# An antibody Fv against an anti-sigma factor from Actinomycetes

The target is an anti-sigma factor from Actinomycetes: MSVRLPAVSAYLSVLRTATAGLAARLDFTLDQIEDLRIAVDEACAMLLRHAVPGTDLLAEFELTGQEMTVRVEVNTLGVSSPNREDFAWMVLTALADDVDATSEHADHMAIVLRKRRSTARPA

The starting Fv, with its heavy chain (HC) and light chain (LC) each numbered sequentially: VH: QVQLQQSGPRLVRPSQTLSLTCAISGDSVSTDMSFWSWIRQSPSRGLEWLGRTYYDSGWKNEYAVSVKSRITVNPDTSRNQFTLQLNSVTPEDTALYYCARAEGSLEPQSIFYWGQGTLVTVSS VL: QSALTQPASVSGSPGQSITISCTGTSSDVEGRLLVTWYQQHPDKAPKVLLYYNKLRASGVSSRFSGSKSGNTASLTISGLQAEDQADYHCSSLTSSGSNVFGGGTKLTVL

Here is the predicted structure of the unmutated complex.
């Protein structure tokens, strides 16, 4: 599933809702849903600092039977890597099981988050 | 390593303006998406956030509703500091005032860096 | 009235575990309660213990742990020690972007 939005902070609530909704429908725990939602917010915040005004943010969601992958990406001006010493990167690595940064070219930046589903807990 | 050093008067008379300064070392006040904040603490109100200034494609300010009509927080890039001005003070503004730097990518969730505090008394 | 409610005081003996609650109002909105916990010793500025409900700040003992259920965040201190005697504050952001603090909890180590 893909979601394309203007690359501005006003639209991040849409991604928060989509992330939570997809994770809940795929039997992620409430804690995992919260972790993944926070991680998506932080990843998008890192990207939006470098996004070319008037362009889009693309979010792609993929579930394999045990894992949810969220890829978010923006167009940039010569920035292809996030600063891995940022507070935001530290939060990503604490909340997601795997975090990576990629780029297709010098004016592009993407962050990939992976969270593995755990067994639902008894109440 | 960010350090915050406060200065300003410790006694202010009612109806006057409370003015405090926070000098920054180890970082720049104009660092993008750094949230330079003022918080106060009193026995009756506990910790109370007052407002902040930050740079995000230009300087922006956000103020607590309780003080919004009386507060100004300004950066000073030439001196690498930021200031608090609180107009028309009353004895209820007596508190320990902290400057601070909050962390967050879009929202200043956590306040990791605090100044030493300045106890300000508003009294005749 | 604070948007975050904490007990005024909690006490425990050395070696015990204690829990301090921080409850947001229904207007803390859309399950986005993200709590920062601060420890404050007398005459000192607050210091972050936990942020984002459960992440420990650098140098903070694993005796401090955090969780959230619904709109209530909890700070748990295990193996209570005399130096844990302090004030504990929770904070979060409102939907309008204001930082708000709970009323604080005084922990007494007996």
């Amino acid at each position: 599933m893909s979601v394309r939005l203007p690359a501005v902070s006003a639209y991040l609530s849409v991604l928060r809702t989509a992330t939570a909704g997809l994770a809940a429908r795929l039997d992620f725990t409430l804690d995992q849903i919260e972790d993944l939602r926070i991680a998506v917010d932080e990843a998008c915040a890192m990207l939006l600092r470098h996004a070319v005004p008037g362009t889009d943010l693309l979010a792609e969601f993929e579930l394999t039977g045990q894992e949810m992958t969220v890829r978010v990406e923006v167009n940039t001006l010569g920035v292809s890597s996030p600063n891995r010493e940022d507070f935001a990167w530290m939060v990503l690595t604490a909340l997601a099981d795997d975090v990576d940064a990629t780029s297709e070219h010098a004016d592009h930046m993407a962050i990939v988050l992976r969270k593995r589903r755990s067994t639902a807990r008894p109440a | 390593q960010v350090q915050l050093q406060q200065s300003g008067p410790r006694l202010v008379r009612p109806s006057q303006t409370l003015s405090l300064t926070c000098a920054i070392s180890g970082d720049s006040v104009s660092t993008d998406m750094s949230f330079w904040s003022w918080i106060r603490q009193s026995p009756s109100r506990g910790l109370e956030w007052l407002g902040r200034t930050y740079y995000d494609s230009g300087w922006k300010n956000e103020y607590a509703v309780s003080v919004k009509s009386r507060i100004t927080v300004n950066p000073d890039t030439s001196r690498n500091q930021f200031t608090l001005q609180l107009n028309s003070v009353t004895p209820e503004d007596t508190a320990l005032y902290y400057c601070a730097r909050a962390e967050g990518s879009l929202e200043p969730q956590s306040i990791f860096y605090w100044g030493q505090g300045t106890l300000v008394t508003v009294s005749s | 009235q604070s948007a975050l409610t904490q007990p005024a005081s909690v006490s425990g003996s050395p070696g015990q575990s204690i829990t301090i609650s921080c409850t947001g109002t229904s207007s803390d909105v859309e399950g986005r309660l993200l709590v920062t916990w601060y420890q404050q010793h007398p005459d000192k500025a607050p210091k972050v213990l936990l942020y984002y409900n459960k992440l420990r700040a650098s140098g903070v003992s694993s005796r401090f742990s955090g969780s959230k259920s619904g709109n209530t965040a909890s700070l748990t201190i295990s193996g209570l020690q005399a130096e844990d005697q302090a004030d504990y504050h929770c904070s979060s952001l409102t939907s309008s972007g204001s930082n708000v603090f709970g009323g604080g909890t005084k922990l007494t180590v007996l």

All structures and outcomes here are computed predictions about the interface, and none has been checked by experiment.

## The HC loops near target Ala45 and Arg49

The first variant combines HC Asp32Glu, in CDR-H1, with HC Ser105Arg, in CDR-H3. Asp32 only grazes target Arg49, while Ser105 hydrogen-bonds to target Glu42 and rests against target Ala45. The pair ranks worse than the starting design, which remains the incumbent. Glu32 forms a salt bridge with target Arg49, but Arg105 loses the hydrogen bond and brings its positive charge close to that same arginine. These costs may outweigh the new bridge, though neither change is tested alone.

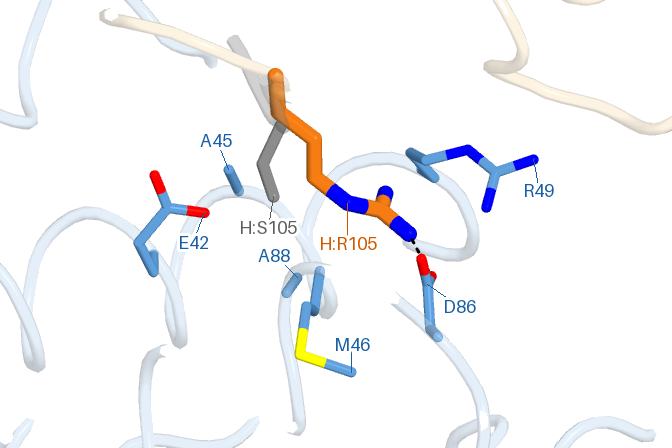
HC Ser105Arg near target Glu42, Ala45 and Arg49, with the old side chain in gray, the new one in orange and target residues in blue. Only one of the repeated predictions is pictured each time, with dashes for its possible hydrogen bonds; a bond that most other predictions lack is treated as absent in the text.

HC Gly104Trp puts a large ring where glycine makes only marginal contact with target Phe87. Predicted binding is essentially unchanged, and the glycine stays. The tryptophan lies against target Ala45 and Arg49, while the hydrogen bond to target Glu42 passes from HC Ser105 to the backbone of HC Leu106. The loop seems to trade contacts without net gain.

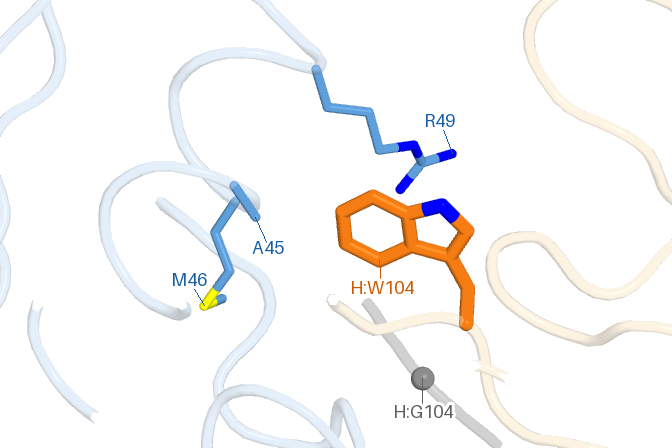
HC Gly104Trp beside target Ala45, Met46 and Arg49, with the old binder laid onto the new pose.

HC Ser34Gly removes a CDR-H1 side chain that has no lasting contact with the target. The variant ranks about level with the incumbent and is not kept. Glycine makes no stable contact either, which probably explains the indifference.

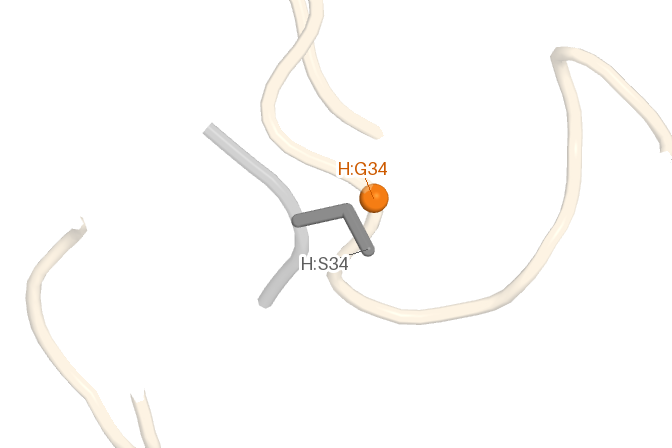
HC Ser34Gly, with no target residue close enough to draw.

Next, HC Ser105Met is paired with LC Tyr51Trp. The serine touches target Ala45 and hydrogen-bonds to Glu42, and the framework tyrosine leans on target Phe87. This variant underperforms in silico and is dropped. Met105 touches target Ala45 and Arg49 but has no hydroxyl to offer Glu42. Trp51 reaches target Val91 as well as Phe87, while LC Tyr52 loses contact with Phe87. The missing hydrogen bond is a plausible cause, although the bulkier ring could contribute.

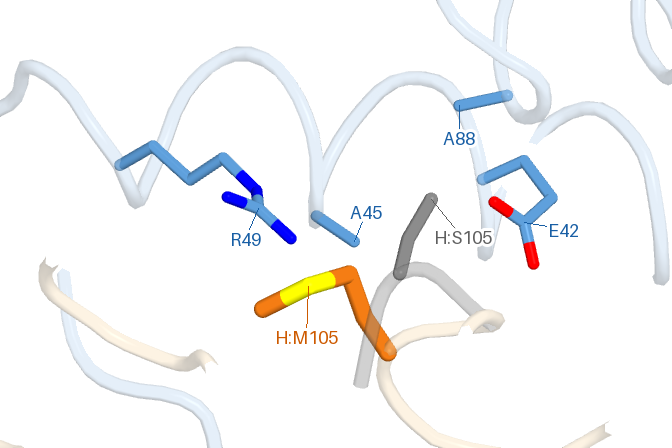
HC Ser105Met near target Glu42, Ala45 and Arg49.

HC Asp32Leu replaces the aspartate at the edge of target Arg49 with a nonpolar residue. Predicted binding is improved, and this variant becomes the incumbent. Leucine settles against Arg49. Elsewhere, HC Glu107 gains a salt bridge with target Arg16 and LC Leu34 meets target Glu34, while LC Arg32 no longer rests on Arg16, nor LC Tyr52 on target Phe87. Arginine has a hydrocarbon stem as well as a charged tip, so the gain may come from nonpolar packing, from the accompanying shifts, or from both.

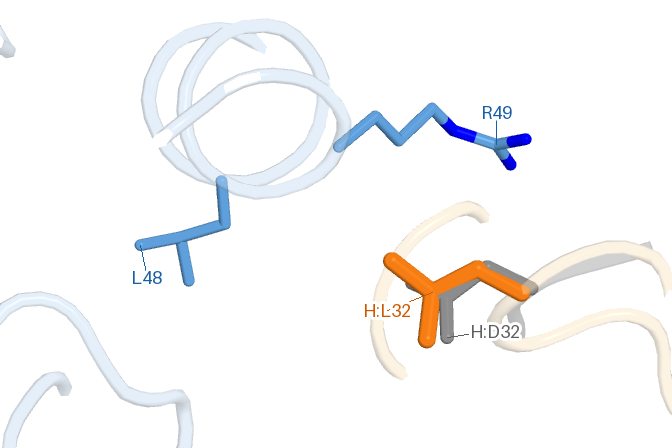
HC Asp32Leu beside target Leu48 and Arg49, with the old binder laid onto the new pose.

## CDR-H3 and CDR-L2

HC Leu106Phe and LC Tyr52Trp enlarge two side chains together. Leu106 touches target Leu12, Asp41 and Ala45, while Tyr52 lies against target Ile38 and Val91 and hydrogen-bonds to Glu42. Computed binding goes down sharply, so the incumbent stands. Phe106 exchanges target Ala45 for Ser9, and Trp52 keeps the nonpolar contacts without the hydrogen bond. HC Glu107 switches its salt bridge from target Arg16 to Arg37, and LC Lys68 loses its bridge to target Glu34. Removing the tyrosine hydroxyl may matter, but the two changes cannot be separated here.

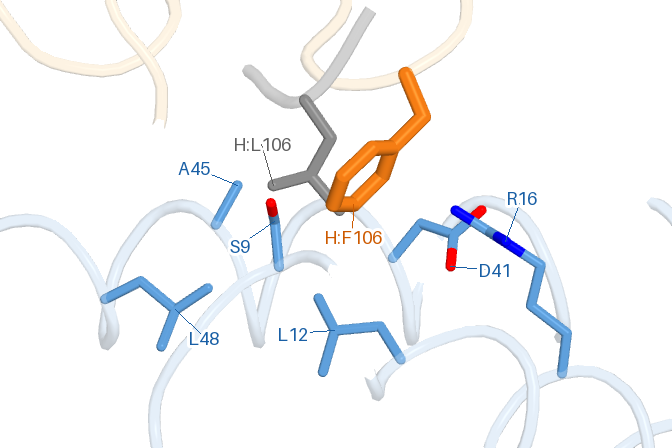
HC Leu106Phe among target Ser9, Leu12, Asp41 and Ala45.

LC Asn53Val alters a CDR-L2 residue that just brushes target Glu34. By the model, the variant is about as likely to bind as the incumbent, and asparagine is retained. Valine has no persistent target contact, though HC Ser105 adds a backbone hydrogen bond to target Glu42. Little seems to depend on this asparagine.

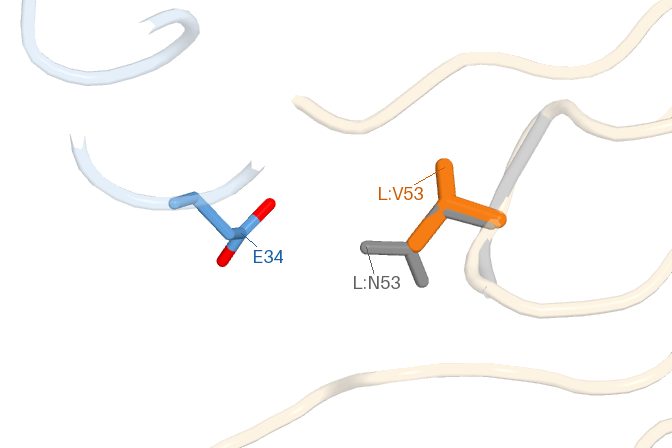
LC Asn53Val near target Glu34.

HC Ser105Arg now comes with HC Phe112Trp. Ser105 contacts target Glu42 and Ala45, and Phe112 sits against target Phe87. The variant ranks far worse and is discarded. Trp112 still meets Phe87, but Arg105 again gives up the Glu42 hydrogen bond, and HC Glu107 ends up near the like charge of target Asp41. Every variant with a long side chain at HC position 105 has fared poorly, which suggests a preference for a small hydrogen-bonding residue, although each carried a second change.

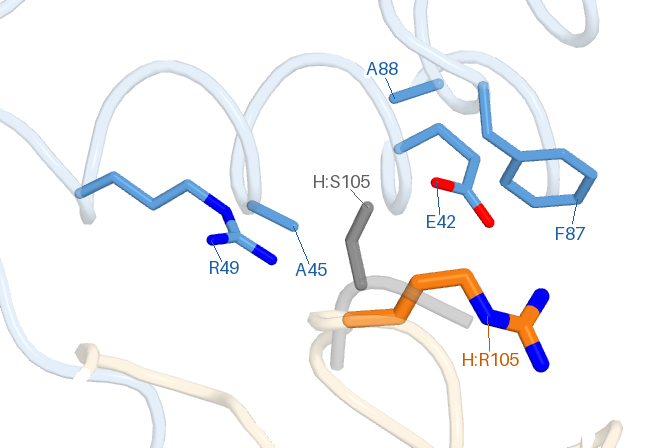
HC Ser105Arg near target Glu42, Ala45, Arg49 and Phe87.

HC Leu106Trp, on its own, replaces the leucine that touches target Leu12, Asp41 and Ala45. Computed binding holds about steady, and the incumbent stays. The tryptophan merely skims target Arg16 and Asp41. Since the leucine's contacts vanish at little predicted cost, they are probably not essential.

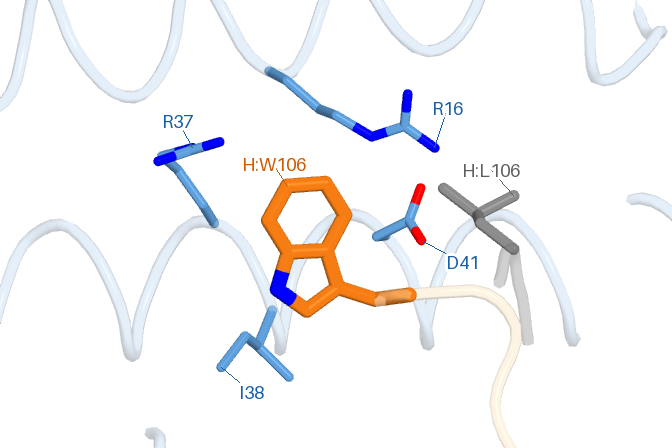
HC Leu106Trp near target Arg16, Arg37, Ile38 and Asp41, with the old binder laid onto the new pose.

LC Leu55Glu introduces a charge where leucine lies against target Ala94 and Leu95. Predicted binding is greatly reduced, and the change is rejected. Glutamate keeps only a faint contact with Ala94. The bridge from HC Glu107 to target Arg16 also goes, as does the contact of LC Leu34 with target Glu34. This nonpolar patch likely offers a carboxylate nothing to repay the loss of its surrounding water.

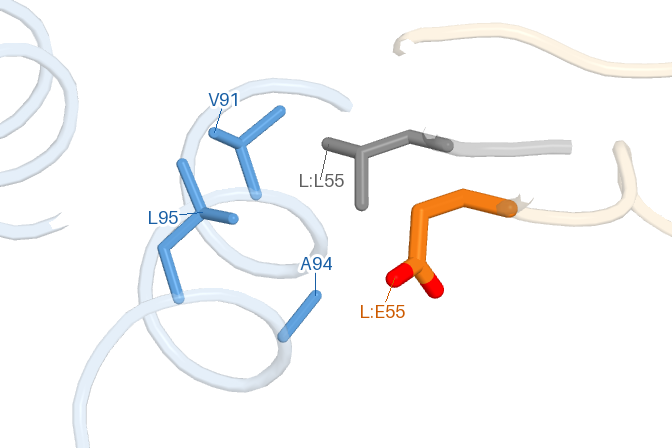
LC Leu55Glu beside target Val91, Ala94 and Leu95.

HC Leu106Trp returns alongside LC Tyr52Leu. In the incumbent, Leu106 meets target Leu12, Asp41 and Ala45, and Tyr52 meets target Ile38, Val91 and Glu42. The combination underperforms in silico and is set aside. This time Trp106 keeps the leucine's partners and adds target Ser9 and Leu48. Leu52 holds Ile38 and Val91 but cannot hydrogen-bond to Glu42. Because the tryptophan alone was neutral, losing the tyrosine is the likelier cause, with the caveat that the tryptophan sits differently here.

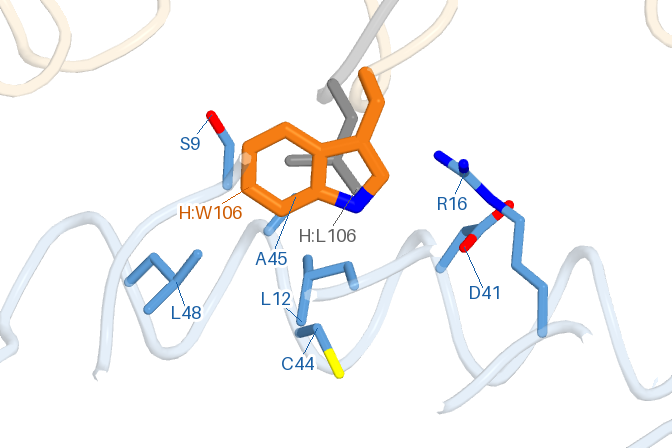
HC Leu106Trp among target Ser9, Leu12, Asp41, Ala45 and Leu48.

## The LC residues around target Ile38

LC Leu34Lys changes a CDR-L1 leucine that rests on target Glu34 and Ile38. The model finds this variant less likely to bind, so leucine stays. Lysine still touches Ile38 but loses Glu34, forming no salt bridge despite the opposite charge. A compact, branched side chain apparently fits here better than a long, flexible one.

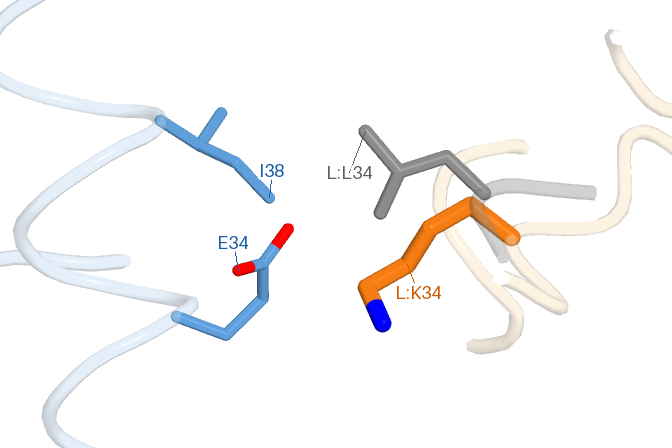
LC Leu34Lys beside target Glu34 and Ile38.

LC Tyr52Lys replaces the ring that spans target Ile38 and Val91 and hydrogen-bonds to Glu42. Computed binding falls steeply, and the tyrosine is kept. Lysine forms a salt bridge with Glu42 and retains Ile38, but lets go of Val91. Tryptophan and leucine preserved the packing without the polar link, whereas lysine supplies a polar link with less packing. Tyrosine is probably favored because it provides both.

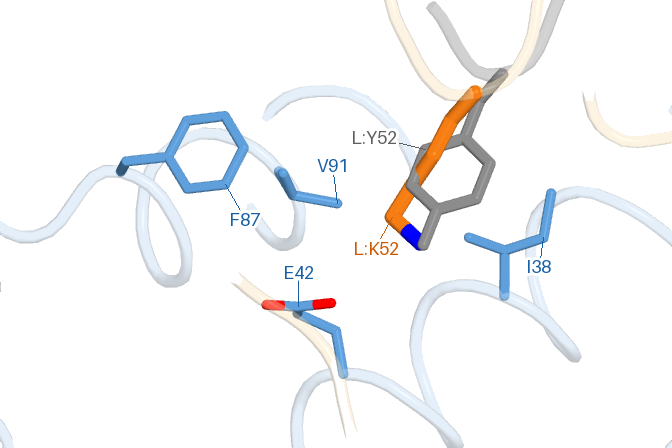
LC Tyr52Lys among target Ile38, Glu42, Phe87 and Val91.

## The HC loops along target Glu34 to Arg49

HC Met33Phe changes a CDR-H1 methionine that, in the incumbent, lies just within reach of target Arg49. The variant outperforms in silico and becomes the incumbent, with HC Leu32 carried along. Phenylalanine nestles against target Ser9, Ala45, Leu48 and Arg49, and LC Asn53 gains a hydrogen bond to target Glu34. The broad, rigid ring seems to cover a surface that methionine left largely unused.

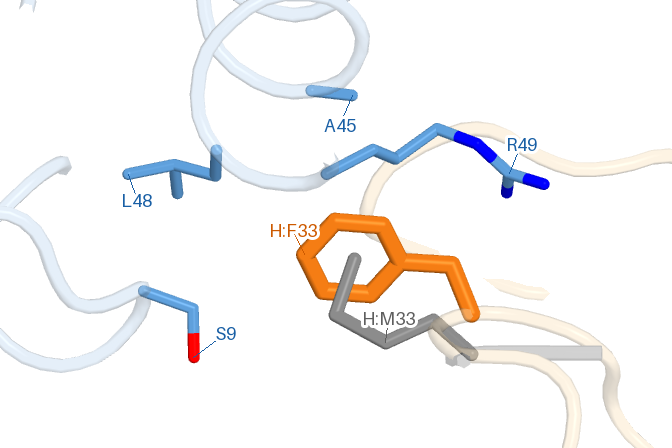
HC Met33Phe among target Ser9, Ala45, Leu48 and Arg49.

HC Ser105Thr and HC Pro108Tyr arrive together in CDR-H3. Ser105 hydrogen-bonds to target Glu42, and Pro108 has no consistent target contact. The pair ranks better, and both changes enter the incumbent. Thr105 hydrogen-bonds to target Asp41 while staying against Glu42. Tyr108 lies among target Arg16, Glu34, Arg37, Ile38 and Asp41, hydrogen-bonding to Glu34 and Arg37. Meanwhile HC Leu106 leaves its former partners. Tyrosine plausibly suits this mixed patch because its ring covers nonpolar atoms and its hydroxyl can both donate and accept hydrogen bonds. Threonine preserves a small, hydroxyl-bearing side chain, and neither change can be credited alone.

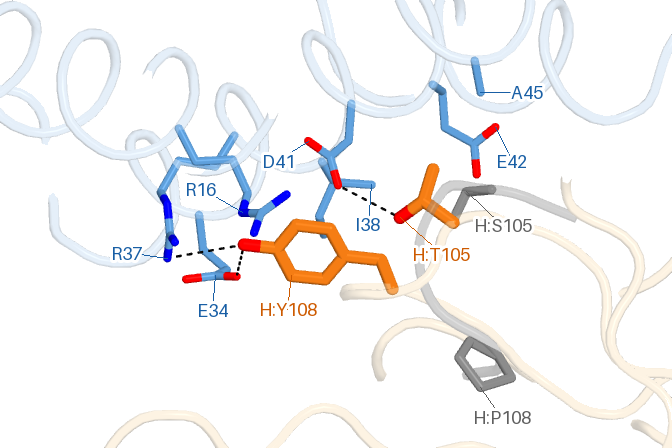
HC Pro108Tyr and Ser105Thr near target Arg16, Glu34, Arg37, Asp41 and Glu42, with the old binder laid onto the new pose.

## Around target Asp35 and Ser9

LC Lys54Phe swaps the CDR-L2 lysine that forms a salt bridge with target Asp35 for an aromatic residue. By the model, the variant is far less likely to bind, and lysine is retained. Phenylalanine touches target Ala94 instead, and HC Tyr108 loses target Arg16 and Glu34, including the hydrogen bond to the latter. The salt bridge may therefore help position the binder beyond its own loop.

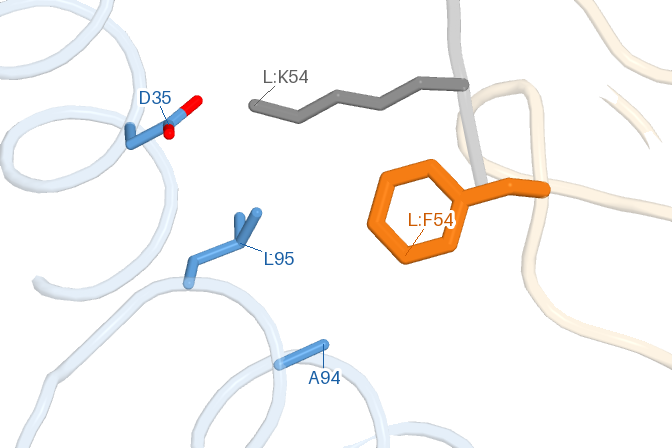
LC Lys54Phe near target Asp35, Ala94 and Leu95.

HC Phe33Tyr adds a hydroxyl to the ring that contacts target Ser9, Ala45, Leu48 and Arg49. Predicted binding is about the same, so phenylalanine stays. Tyrosine keeps those contacts and hydrogen-bonds to Ser9. However, HC Tyr108 loses its packing against target Arg37, and the like-charged LC Arg32 comes near that arginine. The ring probably does most of the work, with any benefit from the hydroxyl small or offset.

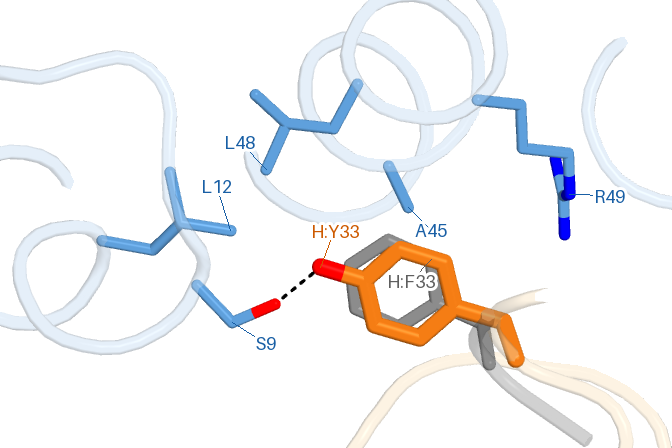
HC Phe33Tyr among target Ser9, Ala45, Leu48 and Arg49.

## The whole interface

The best design carries HC Asp32Leu, Met33Phe, Ser105Thr and Pro108Tyr, with the LC unchanged. It ranks far better than the start, and its interface is predicted with confidence.

Its sequence is: VH: QVQLQQSGPRLVRPSQTLSLTCAISGDSVSTLFSFWSWIRQSPSRGLEWLGRTYYDSGWKNEYAVSVKSRITVNPDTSRNQFTLQLNSVTPEDTALYYCARAEGTLEYQSIFYWGQGTLVTVSS VL: QSALTQPASVSGSPGQSITISCTGTSSDVEGRLLVTWYQQHPDKAPKVLLYYNKLRASGVSSRFSGSKSGNTASLTISGLQAEDQADYHCSSLTSSGSNVFGGGTKLTVL

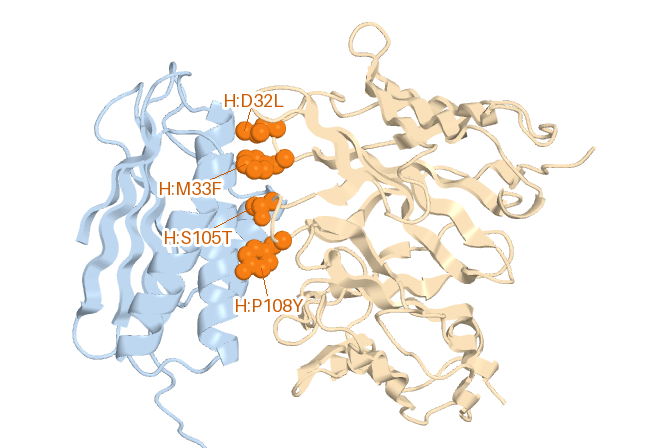
The final complex, with the target in pale blue, the binder in pale orange and side chains that differ from the start as orange spheres.

On the HC, the predictions favor leucine at position 32 and an aromatic ring at 33, covering the target around Ala45, Leu48 and Arg49. They also favor, as a pair, a small hydroxyl-bearing residue at 105 near target Asp41 and Glu42 and a tyrosine at 108 reaching target Glu34 and Arg37. In the final model, HC Glu107 pairs with target Arg16, and HC Glu103, HC Phe112 and LC Tyr51 surround target Phe87, though none of these is varied alone.

On the LC, the predictions favor tyrosine at 52 for target Ile38, Val91 and Glu42, lysine at 54 for target Asp35, and leucines at 34 and 55 for the target's nonpolar surfaces at Ile38 and at Ala94 and Leu95.

They argue against putting lysine at LC 34 or glutamate at LC 55, giving up either role of LC Tyr52, or breaking the LC Lys54 salt bridge, and less certainly against long side chains at HC 105. Extra bulk at HC 104 or 106 brings no predicted gain. Overall, the model prefers a binder that covers more of the target's helices while keeping its key polar contacts satisfied.